Substitutions in a minibinder against a carrier domain-containing protein

The target is a carrier domain-containing protein from Actinomycetes.

Target sequence: MGTSTENASVEQQLLSFLEERTKTPWTPDRDLFADGGLSSLFAMELVVHLESTYDIMVAGPDLQLTNFRTVNAMVAMVDRLRQAAGE

Starting binder: QESSESEEERDERIYIEMLEDLKELFKEFLKREKANGKDGKENEEVLEILQEAFDDFFRLSANPSGAEEAIEAAKKLRKALKKVIKQ

Structure prediction before any mutation:
């Protein structure tokens, strides 16, 4: 089952990143806002991380904080933006 | 050839250029935060200004009809980031 983080793996990579960054484990549907809210400063850190890791551009309407509310939301955004960049 | 670039096209181009500039400055900021550890009391005041500027920028960027306002917010954010980086 388990392909490595290299494969699946935006989800797995983001879960690992968040665990390292926050020192807590995360699940794909856990709300990053639950503990007092995602700050825009942290959201921009996620933007920079996603762009450098996945070779995408996050701009305009994609900068909505709801796109960063969960790992699932970020994975969906990354997948959409990678398809747009491919074509 | 200044052909027929509309005001909207010009503003969008300027917004994208500003956003890319901001992302590069923010990467520099993150490197400094990682290297320095942090916790300067002077940094708290600057971080509040930076956080407010990020909040404005995210809100205005997410609004598709607000490119001019997003550009202005980006200018403020760039100024705040440069100040933090130089400190």
């Amino acid at each position: 089952m388990g392909t490595s983080t290299e494969n699946a793996s935006v989800e797995q990579q983001l879960l690992s990143f968040l665990e390292e960054r926050t020192k807590t484990p995360w699940t794909p549907d856990r709300d990053l806002f639950a503990d007092g809210g995602l700050s825009s400063l942290f959201a921009m850190e996620l933007v920079v991380h996603l762009e450098s890791t996945y070779d995408i551009m996050v701009a305009g309407p994609d900068l909505q904080l709801t796109n960063f509310r969960t790992v699932n939301a970020m994975v969906a955004m990354v997948d959409r933006l990678r398809q747009a960049a491919g074509e | 050839q200044e052909s027929s670039e509309s005001e909207e096209e010009r503003d969008e181009r300027i917004y994208i250029e500003m956003l890319e500039d901001l992302k590069e400055l923010f990467k520099e900021f993150l490197k400094r935060e990682k290297a320095n550890g942090k916790d300067g009391k002077e940094n708290e005041e600057v971080l509040e200004i930076l956080q407010e500027a990020f909040d404005d920028f995210f809100r205005l960027s997410a609004n598709p009809s607000g490119a001019e306002e997003a550009i202005e917010a980006a200018k403020k954010l760039r100024k705040a980031l440069k100040k933090v980086i130089k400190q």

None of these binders has been made or tested, so every structure and binding effect is a prediction.

1. We alter the binder by F to E at position 54 and F to T at position 58. Its predicted grip is thereby greatly loosened. Both rings rest on the target's M44, among other residues. Their polar replacements leave M44 and the binder shifts, although T58 hydrogen bonds to the target's S40. This patch probably needs hydrophobic cover, and we keep the starting design.

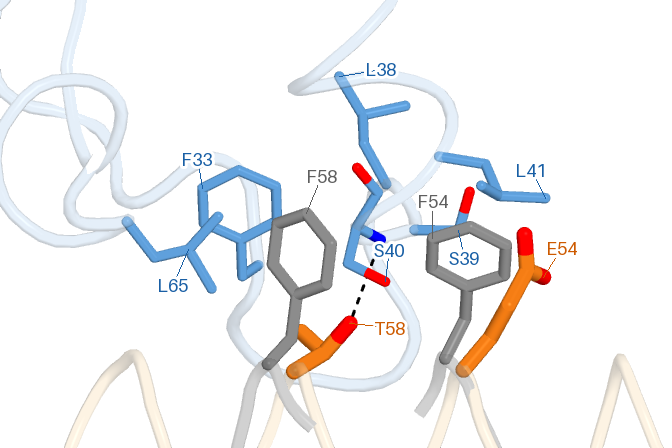
F to E at 54 and F to T at 58 near the target's S40, L41 and L65, with the old binder laid onto the new pose, old side chains gray, new ones orange and target residues blue. Dashes in these pictures mark polar contacts in a single prediction; a bond that most other predictions lack is treated as absent in the text.

2. Predicted affinity following M to N at position 18, L to G at 22, Q to N at 51 and A to G at 62 turns out higher. Binder Q51 only grazes the target, whereas the shorter N51 hydrogen bonds to the target's S39 and L41 backbone. Positions 18 and 22 make no lasting contact, and 62 leaves the target's Q64. The new bonds may explain the gain, but all four substitutions arrive together, and all go forward.

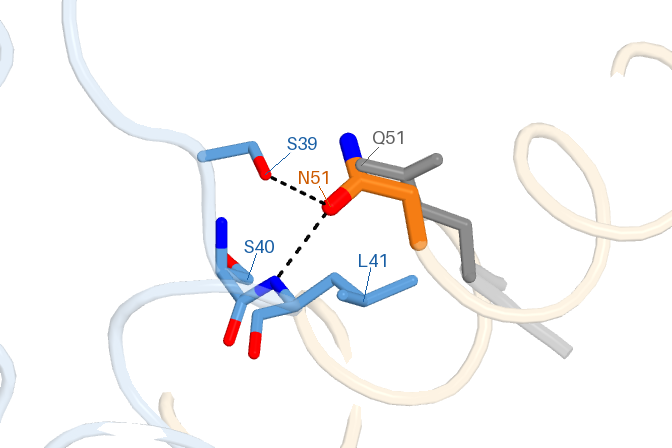
Q to N at 51 beside the target's S39, S40 and L41.

3. Grafting F to D at position 58 and L to W at 77 onto the best design so far sharply loosens its modelled grip. Binder F58 spans the target's S40, A43, M44, L63 and L65, while D58 keeps only L65. A small, charged group seems ill suited to this largely nonpolar surface, even with W77 now resting on the target's M44.

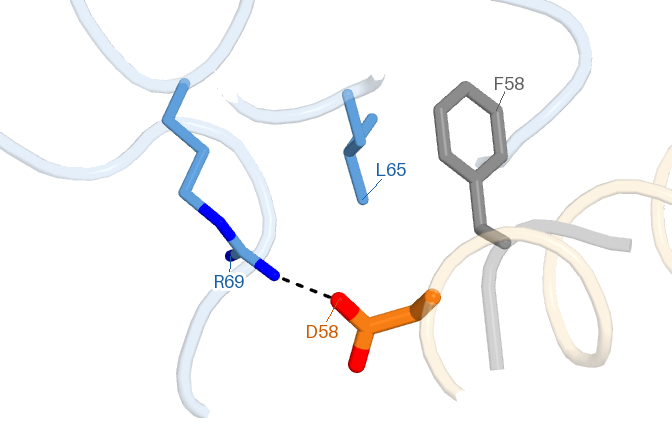
F to D at 58 near the target's L65 and R69, with the old binder laid onto the new pose.

4. Here L to N at position 19, L to V at 30, L to Y at 50 and N to S at 51 greatly lower predicted binding. The candidate cannot be placed reliably, so we know only the old contacts. Binder L19 lies against the target's A59 and L63, binder L30 meets the target's E45, and N51 supplies hydrogen bonds. Disturbing any of these could matter.

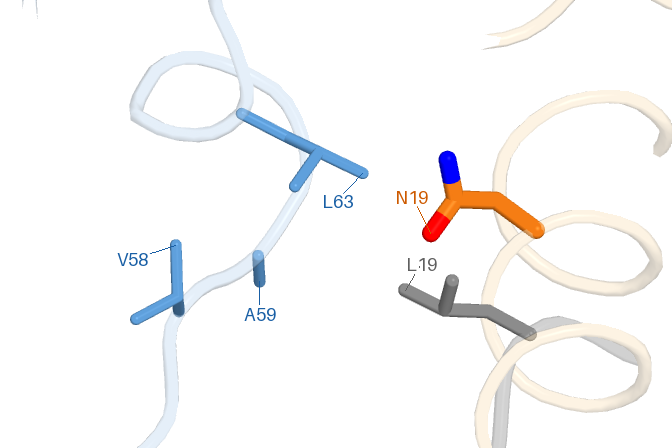
L to N at 19 beside the target's V58, A59 and L63.

5. This candidate carries L to V at position 19 and F to R at 26. Its computed grip is far weaker, and its position is uncertain. Valine shortens the reach toward the target's A59 and L63, while arginine replaces a ring lying across the target's L41, M44 and E45. Lost hydrophobic packing is a plausible cause.

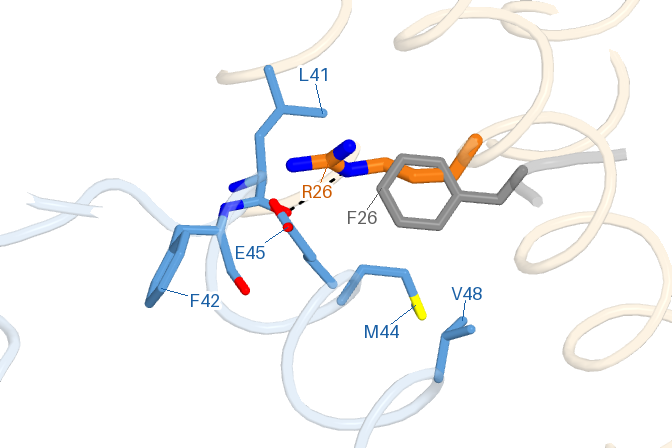
F to R at 26 near the target's L41, M44, E45 and V48.

6. Expected affinity after D to E at position 55 and F to L at 58 comes out lower. Binder E55 preserves the hydrogen bond to the target's S40. L58 holds the target's L63 and L65 but misses S40, A43 and M44. The drop is milder than in the earlier candidates altering 58, suggesting that leucine partly substitutes for the ring.

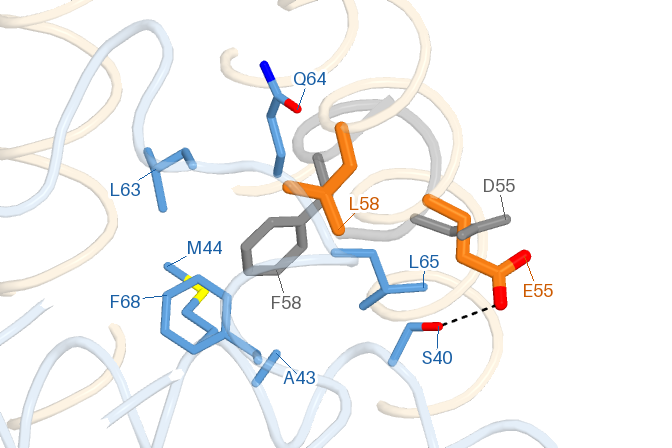
D to E at 55 and F to L at 58 near the target's S40, M44, L63 and L65.

7. Adding Y to I at position 15 and S to V at 61 to the best design so far greatly weakens its predicted hold. Binder Y15 hydrogen bonds to the target's G60 backbone, and binder S61 touches the target's L63. Neither replacement keeps a stable contact. A new salt bridge from binder K27 to the target's E51 apparently cannot compensate.

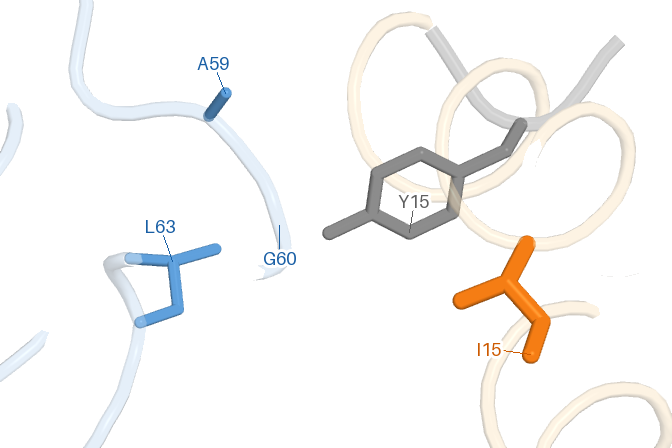
Y to I at 15 near the target's A59, G60 and L63.

8. Here Y to F at position 15 and F to H at 58 lower modelled binding steeply. No dependable binding arrangement emerges. Both positions stay aromatic, but 15 loses the hydroxyl available to the target's G60 backbone, and 58 becomes smaller and more polar. A ring alone may not be enough.

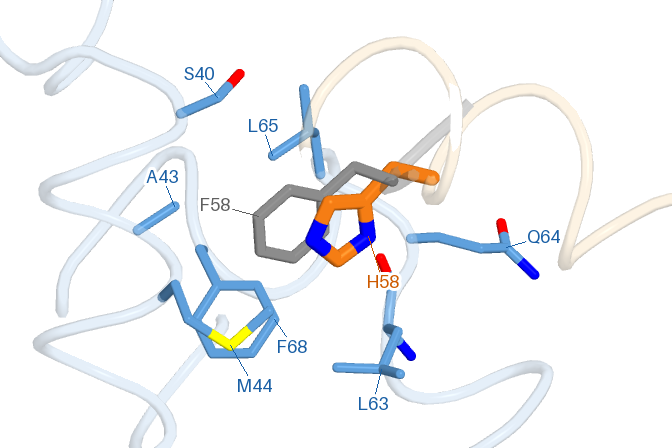
F to H at 58 near the target's M44, L63 and L65, with the candidate laid onto the earlier design's pose.

9. We alter the binder by I to L at position 16, K to V at 23, F to T at 54 and G to Q at 62. Its predicted grip is much looser, with no reliable placement. Positions 16 and 62 only skim the target beforehand. The likelier losses are the F54 ring and binder K23, which forms a salt bridge with the target's E51 and a hydrogen bond to its V58 backbone. Valine's side chain can do neither.

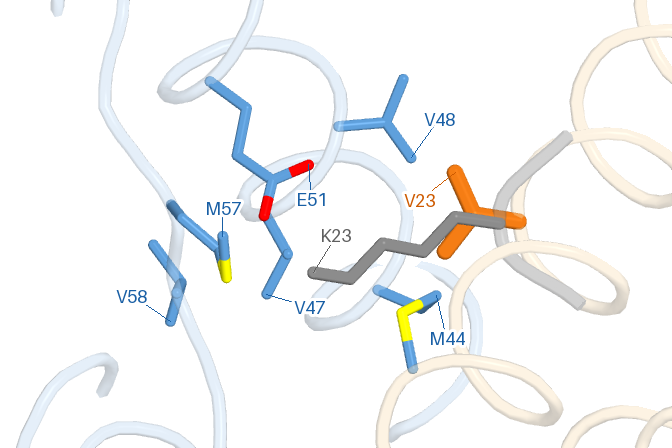
K to V at 23 near the target's E51 and V58, with the candidate laid onto the earlier design's pose.

10. Computed affinity following F to S at position 26 and L to W at 77 turns out far lower. Binder F26 covers the target's L41, M44 and E45, whereas S26 just brushes its M44 and V48. W77 again reaches the target's M44, but probably cannot replace the missing ring.

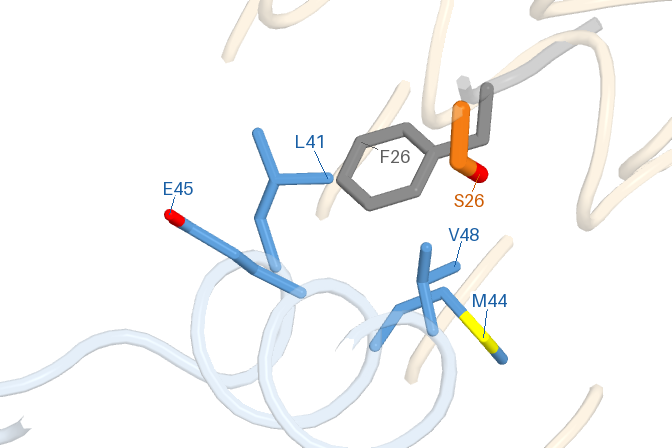
F to S at 26 near the target's L41, M44, E45 and V48.

11. Grafting A to Q at position 53 and K to E at 82 onto the best design so far improves its predicted grip. Neither position has a lasting target contact before or after, so contacts do not explain the gain. We carry both forward.

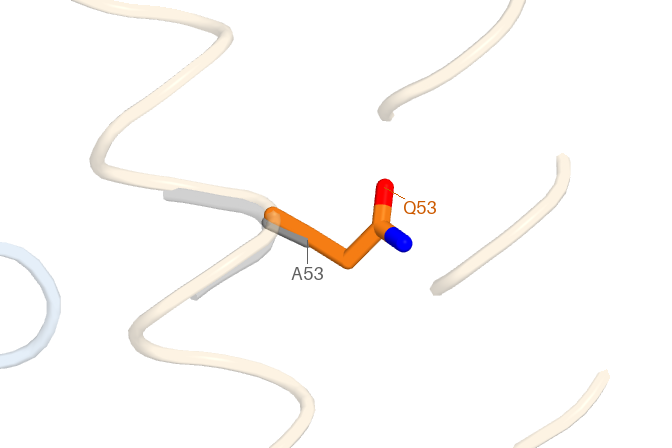
A to Q at 53, with no target residue close enough to draw.

12. Here Q to S at position 1 and A to V at 73 raise expected binding. These positions, at the binder's tip and in its third helix, make no regular contact with the target in either form. Any effect is presumably indirect. Both substitutions join the best design so far.

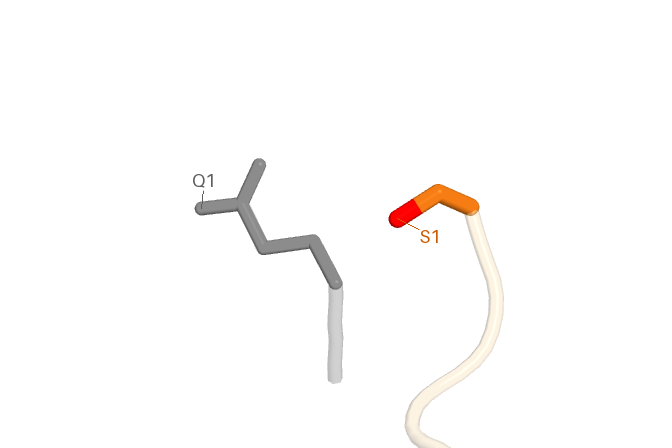
Q to S at 1, with the old binder laid onto the new pose and no target residue close enough to draw.

13. The binder receives Y to F at position 15 and E to S at 20. Its modelled grip is greatly loosened. Binder S20 removes a negative charge near the target's E51, which should ease repulsion. However, F15 loses the hydrogen bond to the target's G60 and hardly touches it. The tyrosine hydroxyl looks important, though this pair does not isolate it.

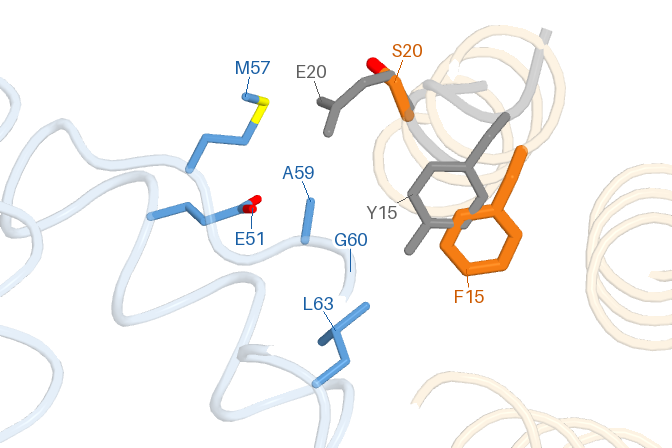
Y to F at 15 and E to S at 20 near the target's E51, A59 and G60.

14. Predicted affinity with F to L at position 29 and D to I at 56 is far lower. The candidate finds no trustworthy placement. Neither original residue holds the target, so contacts offer no explanation, though the binder's own helix packing may be disturbed.

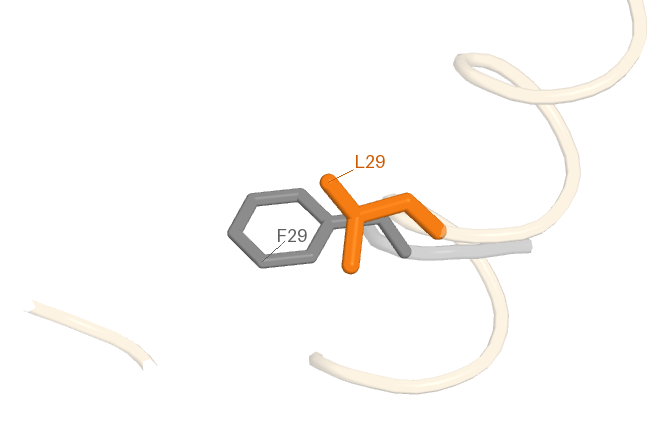
F to L at 29, with no target residue close enough to draw.

15. Introducing I to P at position 49 and V to L at 84 into the best design so far markedly loosens its computed grip. Neither site engages the target, yet the binder shifts, and its Y15 and L19 lose the target's G60 and A59, respectively. Proline interrupts helical hydrogen bonding and may distort the second helix.

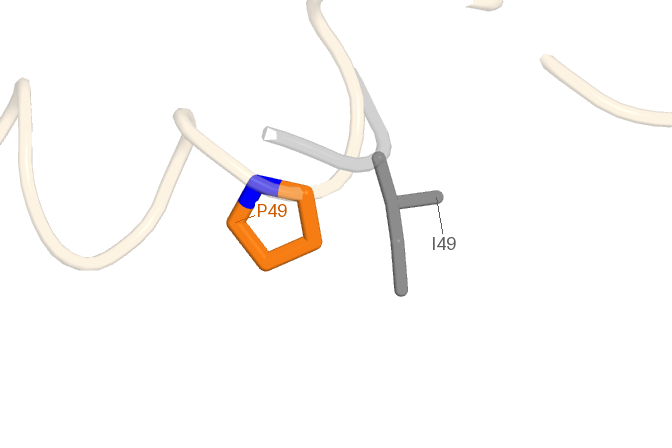
I to P at 49, with no target residue close enough to draw.

16. Here F to R at position 54 and F to A at 57 greatly lower predicted binding. The complex no longer has a reliable arrangement. Both original rings rest on the target's M44, with F57 also reaching its L63. A charged side chain and a methyl group probably cover this surface poorly.

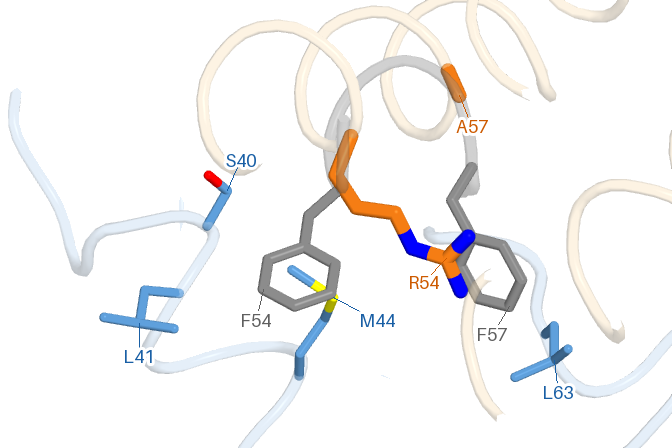
F to R at 54 and F to A at 57 near the target's S40, L41, M44 and L63.

17. We alter the binder by Y to Q at position 15 and F to L at 54. Its expected grip becomes far weaker. Binder L54 keeps the ring's partners, the target's S40, L41 and M44. Q15 loses the target's G60, and binder L19 and S61 also lose contacts. This points toward the tyrosine, without clearing leucine.

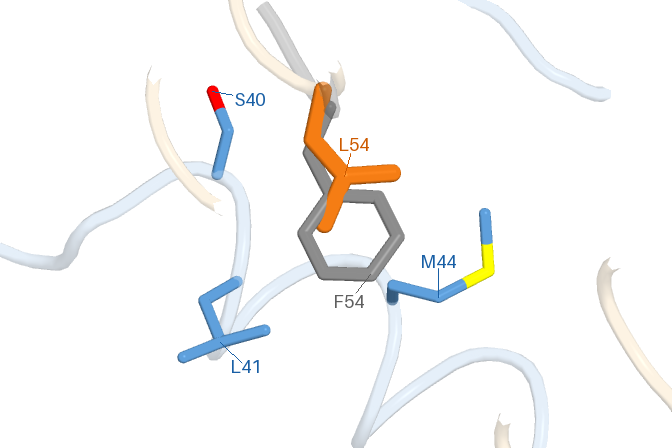
F to L at 54 beside the target's S40, L41 and M44.

The best design overall is candidate 12, which includes the substitutions from candidates 2 and 11. It is predicted to bind far better than the starting design, with a confidently modelled interface.

Final binder: SESSESEEERDERIYIENLEDGKELFKEFLKREKANGKDGKENEEVLEILNEQFDDFFRLSGNPSGAEEAIEVAKKLRKALEKVIKQ

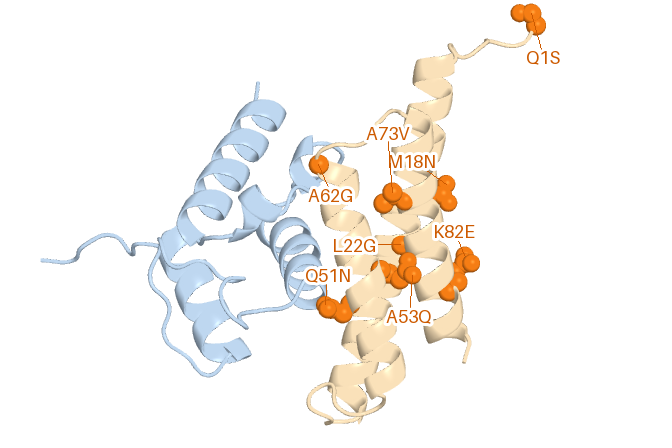
The whole final complex, with the target pale blue, the binder pale orange and side chains differing from the start as orange spheres.

What does this target want? The predictions favor phenylalanines at binder positions 26, 54, 57 and 58, covering the target's M44 and the surrounding L41, L63 and L65, with leucine at binder position 19 against the target's A59 and L63.

Around that hydrophobic center, they favor well-placed polar partners. Binder Y15 bonds to the target's G60 backbone, and binder K23 to the target's E51 and V58 backbone. Binder N51 bonds to the target's S40 and L41 backbone, and binder D55 to the target's S40.

They argue against shrinking the rings or making them polar, replacing Y15, or putting proline within the second helix, and they show that positions away from the target can matter too. Since every candidate combines substitutions, each preference for a single position remains an inference.